Interviewer: Which surface of the target, an ecotin family protein from Flavicella, does this 84-residue minibinder cover?

The target sequence is: MRVYITLLVSSLLILMSCTSTEESDPPAEKKFADYDLSMYPESSDTLSRYIIELPIEEDEGLFNLEIWAGKSAKVDCNKHSLAGKFNRKTVQGWGYSYYVFETDGMMMSTQMACPEENLTEKVVRSKTEHVRYNSKLPVVVYCPKNIAIEYAIWSKSATPIKAILK

The binder starts as: MSIEELAKRLFDYFLKMKYYAKRNPRLKRRYTRYYKETMEQIQRYFKRNGWDMEDFPSFLAENKEVKDFRIFLRRFRELLRRLQ

Computed backbone of the complex, before any changes:
């Protein structure tokens, strides 16, 4: 009977140790800089203004920002792309950068025979523009009214991993 | 003129712009013009050195609450060393 009590206590401690190895706190919320947009041109009758606010990161050199324009269209089974490019501009006298997506609205596609002639609604994307990850400034993007801006954030490992010699 | 003297002038003009904003519209406009002219010179310096044009505006945004010129200049020198 004494041996069983000792074993039960040891088993409980092991279980408590296993359950206590997980993080006790949730991940901290992402923080953002306090942006002043008053220096940037407002949207116009012909251009929408999109704002990308990036979370503050400890080592922003590990991150990459990709942006692209998207246009909704009814398309066949081919791959479609939206023609255009992002032009980086500077607010005169203030030095802040912004982007203008310039397009004639033309779409390019592959030329496959589609099994069905049905058209489906899809977001047709422009080429991706690579933008420096810099949380200290907003990424301000202007585009025509029928176009929207989307983005993705990529990150790399902080520590390099050795390749396997074979 | 050195890039540090340009930064000093920019800082001074910014403080004067803020001081005159509700006190003297003519002087506010004058120092706003000086600020913009000085900023263009700083950006040309960054461009000539192959530095990212965002680095100086980022520095200004990061230090927008700094009111002591000695702190501002010290941090600007740290930026310049990093860009070298």
């Amino acid at each position: 009977m004494r041996v069983y009590i000792t074993l039960l206590v040891s088993s409980l401690l092991i279980l408590m140790s296993c359950t206590s190895t997980e993080e006790s706190d949730p991940p901290a919320e992402k923080k953002f800089a306090d942006y002043d947009l008053s220096m940037y041109p407002e949207s116009s009758d012909t251009l929408s203004r999109y704002i990308i606010e990036l979370p503050i990161e400890e080592d922003e050199g590990l991150f990459n920002l990709e942006i692209w324009a998207g246009k909704s269209a009814k398309v066949d089974c081919n791959k479609h792309s939206l023609a255009g490019k992002f032009n980086r501009k500077t607010v005169q006298g203030w030095g802040y950068s912004y982007y203008v997506f310039e397009t004639d609205g033309m779409m390019m596609s592959t030329q496959m025979a589609c099994p069905e002639e049905n058209l489906t609604e899809k977001v047709v994307r422009s080429k991706t523009e690579h933008v420096r990850y810099n949380s200290k400034l907003p990424v301000v993007v202007y585009c025509p009214k029928n176009i929207a801006i989307e983005y993705a954030i990529w990150s790399k490992s902080a520590t390099p991993i050795k390749a396997i010699l074979k | 003129m050195s890039i540090e003297e340009l930064a000093k002038r920019l800082f001074d003009y910014f403080l004067k712009m803020k001081y005159y904003a509700k006190r003297n519209p003519r002087l506010k406009r004058r120092y706003t013009r000086y600020y913009k002219e000085t900023m263009e010179q700083i950006q040309r310096y960054f461009k000539r050195n192959g530095w990212d044009m965002e680095d100086f505006p980022s520095f200004l945004a990061e230090n927008k609450e700094v009111k002591d010129f000695r702190i501002f200049l010290r941090r600007f020198r740290e930026l310049l060393r990093r860009l070298q």

Designer: It covers a patch of strands and loops. Binder helix 2 lies against the target's G93, W94 and G95, while helix 3 crosses its Y96, N134, L137 and the positively charged R88, R132 and K136. The structures, and every verdict of stronger, weaker or unchanged binding, come from computation rather than measurement.

Interviewer: With the starting design as the reference, what does D55->P do in helix 3?

Designer: It is predicted to be very harmful. D55 forms a salt bridge with the target's R132, and the mutant cannot be placed reliably on the target. Proline removes the charge and lacks the backbone NH that a helix uses for hydrogen bonding, so either loss could be responsible.

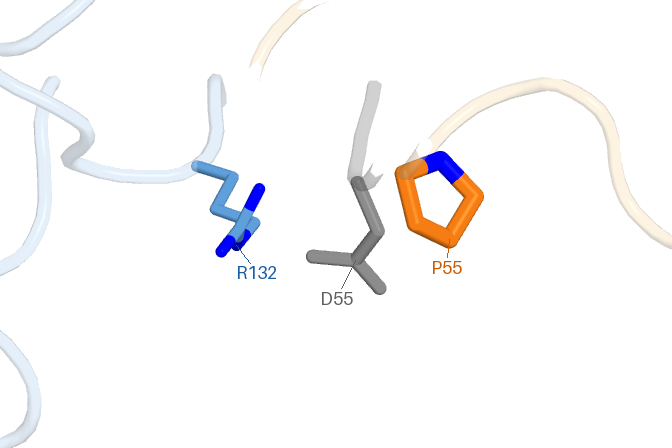
D55->P beside target R132, with the old side chain gray, the new one orange and target residues blue. These views use one predicted model apiece and draw its polar contacts as dashes; a bond that most other predictions lack is treated as absent in the text.

Interviewer: What about E62->D, further along that helix?

Designer: Predicted affinity hardly moves, so the reference stays. Both acids rest against the target's K136, and the shorter aspartate adds a salt bridge to it. Meanwhile, binder K64 loses its hydrogen bond and salt bridge to target D34, which may cancel the gain.

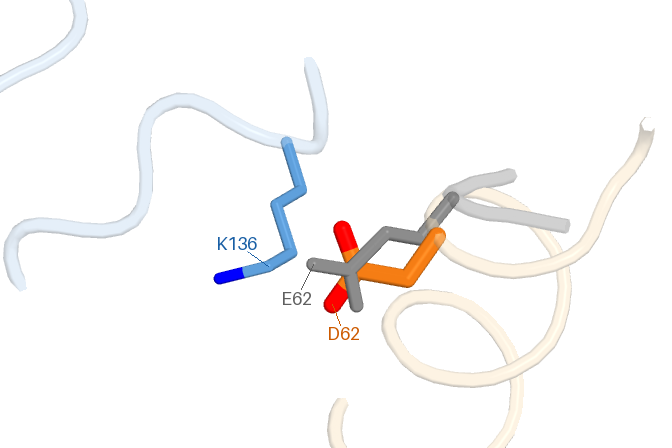
E62->D beside target K136.

Interviewer: And P57->L, also in helix 3?

Designer: This mutant outperforms the start in silico and becomes the reference. Proline touches the target's G95 and Y96, whereas leucine spans Y96 and L137, a hydrophobic pair that plausibly suits a larger nonpolar side chain. Elsewhere, binder E40 meets target G93, and binder E54 gains a salt bridge to target R132, while binder D52 gives up its bridges to both arginines.

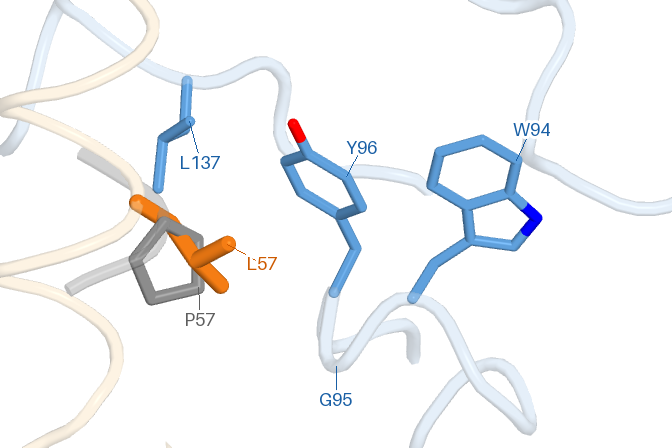
P57->L with target W94, G95, Y96 and L137.

Interviewer: How does E54->L fare, one turn away?

Designer: Predicted affinity decreases sharply. The glutamate pairs with the target's R88 and R132, hydrogen-bonds to N134 and touches L137. Leucine merely leans on R132 and N134, and binder L57 loses contact with target L137. Binder D52 recovers its salt bridges, but that apparently cannot compensate for a greasy side chain in this polar site.

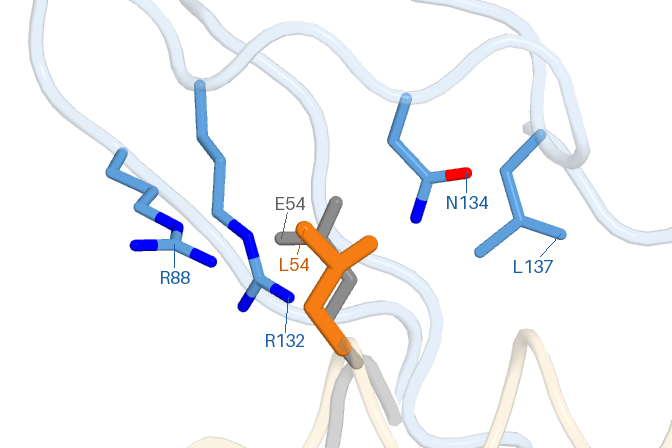
E54->L with target R88, R132, N134 and L137.

Interviewer: What happens with E62->K?

Designer: It underperforms in silico. In the current reference, E62 lies against the target's K136 and forms a salt bridge with it. The new lysine scarcely reaches K136, probably because attraction has turned into repulsion.

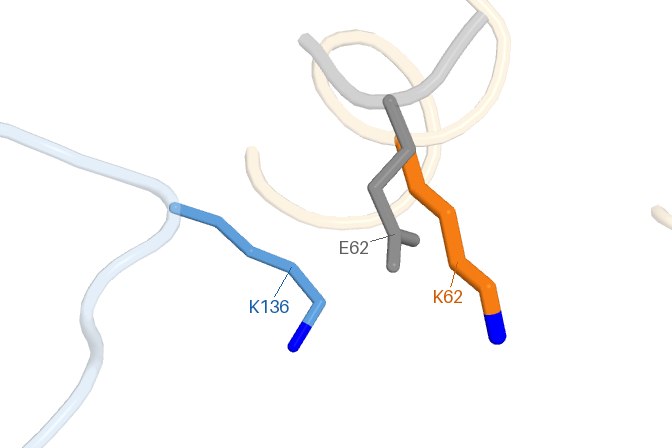
E62->K beside target K136.

Interviewer: And next door, A61->Q?

Designer: That is predicted to be harmless, but brings no advantage and is not kept. Alanine only grazes the target's K136 and L137. Glutamine settles against K136 and hydrogen-bonds to the backbone of target D34. Those contacts may just repay the cost of immobilizing a flexible side chain and stripping away its water.

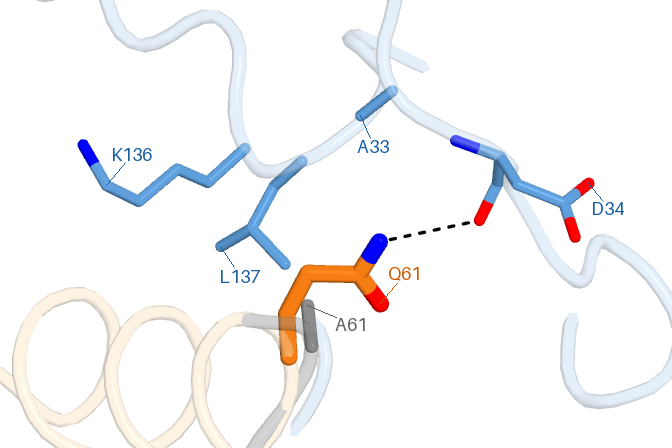
A61->Q with target A33, D34, K136 and L137.

Interviewer: What is the prediction for E54->K?

Designer: It underperforms badly in silico, and no convincing bound arrangement emerges. A positive charge replaces the acid that bridges the target's R88 and R132, so repulsion is a likely cause.

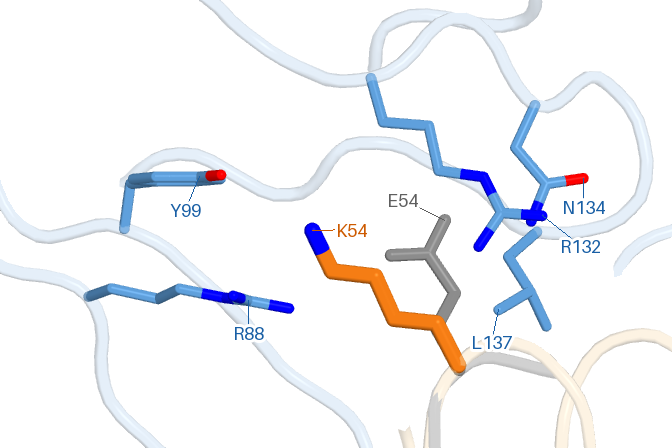
E54->K overlaid on the reference pose, with target R88, Y99, R132, N134 and L137.

Interviewer: How about A61->D?

Designer: Predicted affinity decreases steeply. Alanine has little contact to lose, yet this mutant has no dependable pose. Since glutamine is tolerated, size is an unlikely explanation. Aspartate may repel the target's nearby D34, or weaken helix 3, as it is a poor helix former.

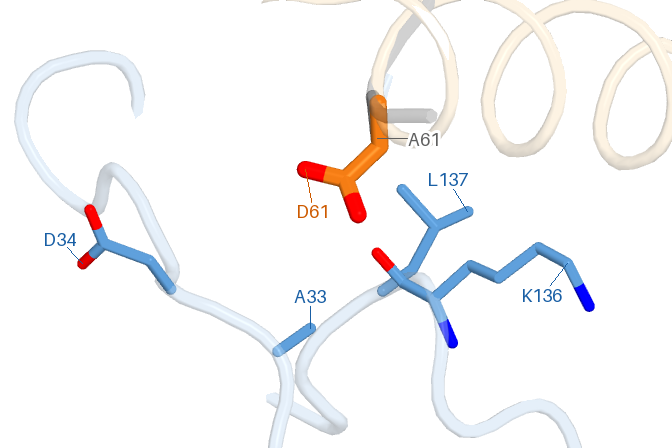
A61->D overlaid on the reference pose, with target A33, D34, K136 and L137.

Interviewer: Over in helix 2, what does K36->I do?

Designer: It is predicted to be helpful, and P57->L/K36->I becomes the reference. Both side chains sit against the target's G93 and W94, but uncharged isoleucine may be a better partner for the tryptophan ring. Binder Q43 also gains a hydrogen bond to the backbone of G93, while binder E54 slips away from target L137.

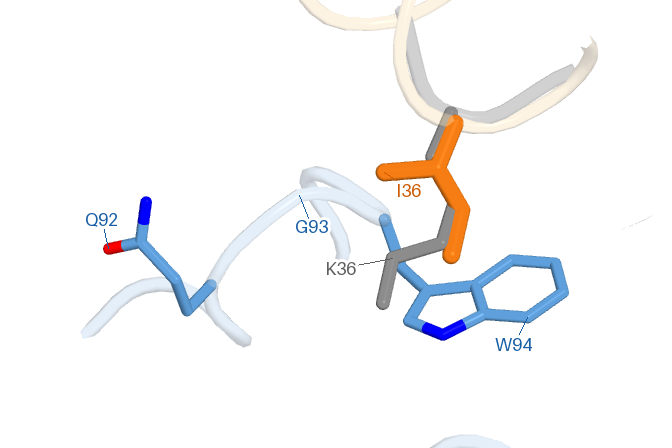
K36->I with target Q92, G93 and W94.

Interviewer: And S58->K, in helix 3?

Designer: The mutation is predicted to be severely harmful. Serine hydrogen-bonds to the target's N134 and nestles against K136. With lysine, the binder's placement becomes uncertain. A long, positive side chain probably crowds this spot and repels K136.

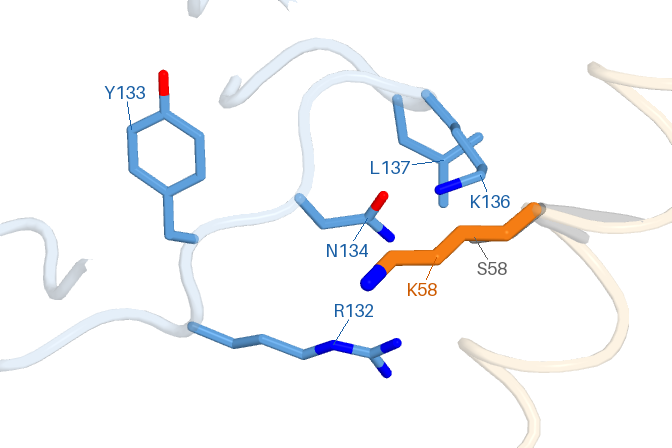
S58->K overlaid on the reference pose, with target R132, Y133, N134, K136 and L137.

Interviewer: What comes of E78->R, in helix 4?

Designer: Predicted affinity increases, so this mutation joins the reference. Neither glutamate nor arginine makes a lasting contact with the target, and the interface contacts do not explain the gain.

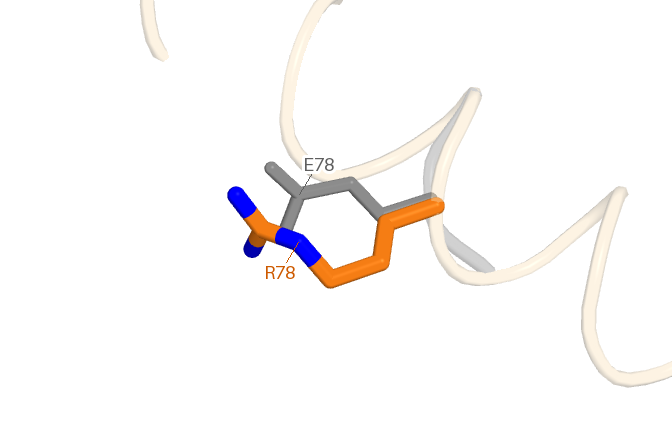
E78->R, with no target residue near enough to be drawn.

Interviewer: How does Y35->W in helix 2 compare?

Designer: It underperforms the reference by a wide margin in silico. Both rings lie against the target's W94, so the contacts alone give no reason. Perhaps the bulkier tryptophan fits poorly, or the tyrosine hydroxyl matters within the binder.

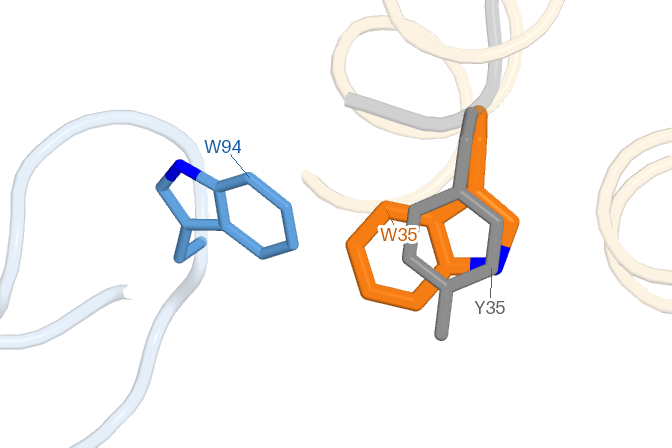
Y35->W beside target W94.

Interviewer: What about E54->T?

Designer: Predicted affinity is essentially unchanged, and the reference keeps glutamate. Threonine trades the salt bridges to the target's R88 and R132, and the hydrogen bond to N134, for a hydrogen bond to R88. Binder D52 also regains a bridge to R88. Taken with leucine and lysine, both assessed on an earlier reference, this suggests that the position needs an oxygen able to accept a hydrogen bond more than it needs a full negative charge.

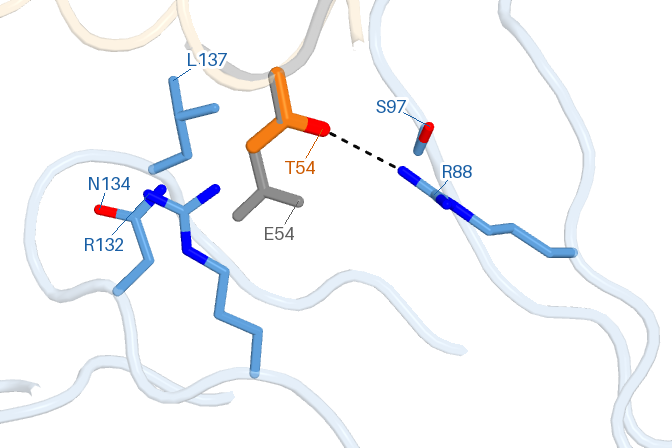
E54->T with target R88, S97, R132, N134 and L137.

Interviewer: And E62->D on the present reference?

Designer: It is again predicted to be harmless, and is not carried forward. Either acid touches the target's K136 and forms a salt bridge with it, so charge seems to matter more than length. Binder E54 regains contact with target L137, while binder K64 loses its salt bridge to target D34.

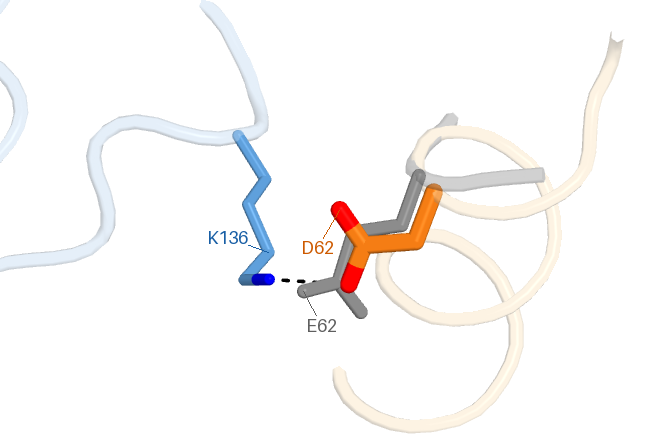
E62->D next to target K136.

Interviewer: What does M17->F do in helix 1?

Designer: It is predicted to be harmful. Methionine only brushes the target's W94 in this reference, and phenylalanine has no consistent target contact. So small a loss explains little, though the rigid ring might disturb packing between the binder's helices.

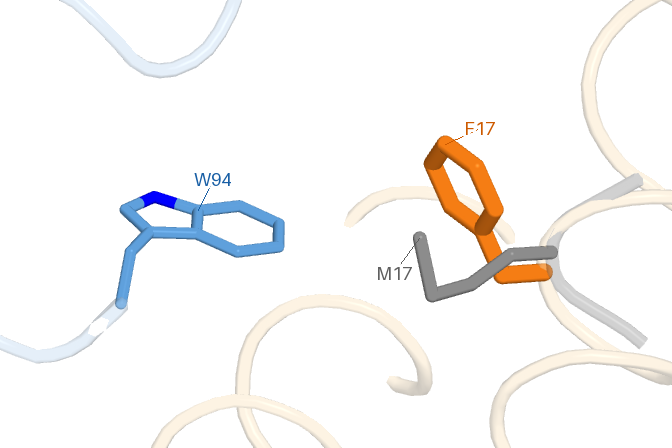
M17->F with target W94.

Interviewer: Which design comes out best overall?

Designer: P57->L/K36->I/E78->R, which far outperforms the start in silico and has a confidently predicted interface.

Its sequence is: MSIEELAKRLFDYFLKMKYYAKRNPRLKRRYTRYYIETMEQIQRYFKRNGWDMEDFLSFLAENKEVKDFRIFLRRFRRLLRRLQ

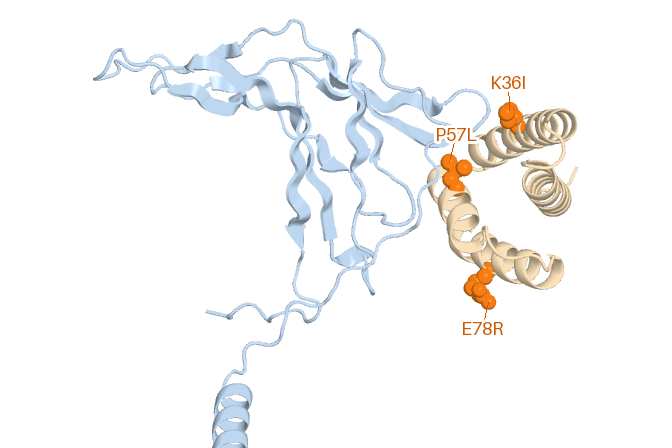
The final complex, with the target pale blue, the binder pale orange and the side chains of P57->L/K36->I/E78->R as orange spheres.

Interviewer: So what does this target want from a binder?

Designer: The predictions favor nonpolar contact in two places: binder I36 and Y35 against the target's W94, and binder L57 against its Y96 and L137. Added aromatic bulk, as tryptophan at 35 or phenylalanine at 17, is disfavored. Arginine at binder position 78 is favored for no reason visible at the interface.

Along helix 3, they favor acidic or small polar side chains facing the target's positive patch: glutamate or threonine at 54 for R88, aspartate at 55 for R132, serine at 58 for N134, and either acid at 62 for K136. They argue against lysine at 54, 58 or 62, leucine at 54 and proline at 55. The preference for acids is local, however: binder position 61, near the target's D34, is predicted to accept alanine or glutamine but not aspartate.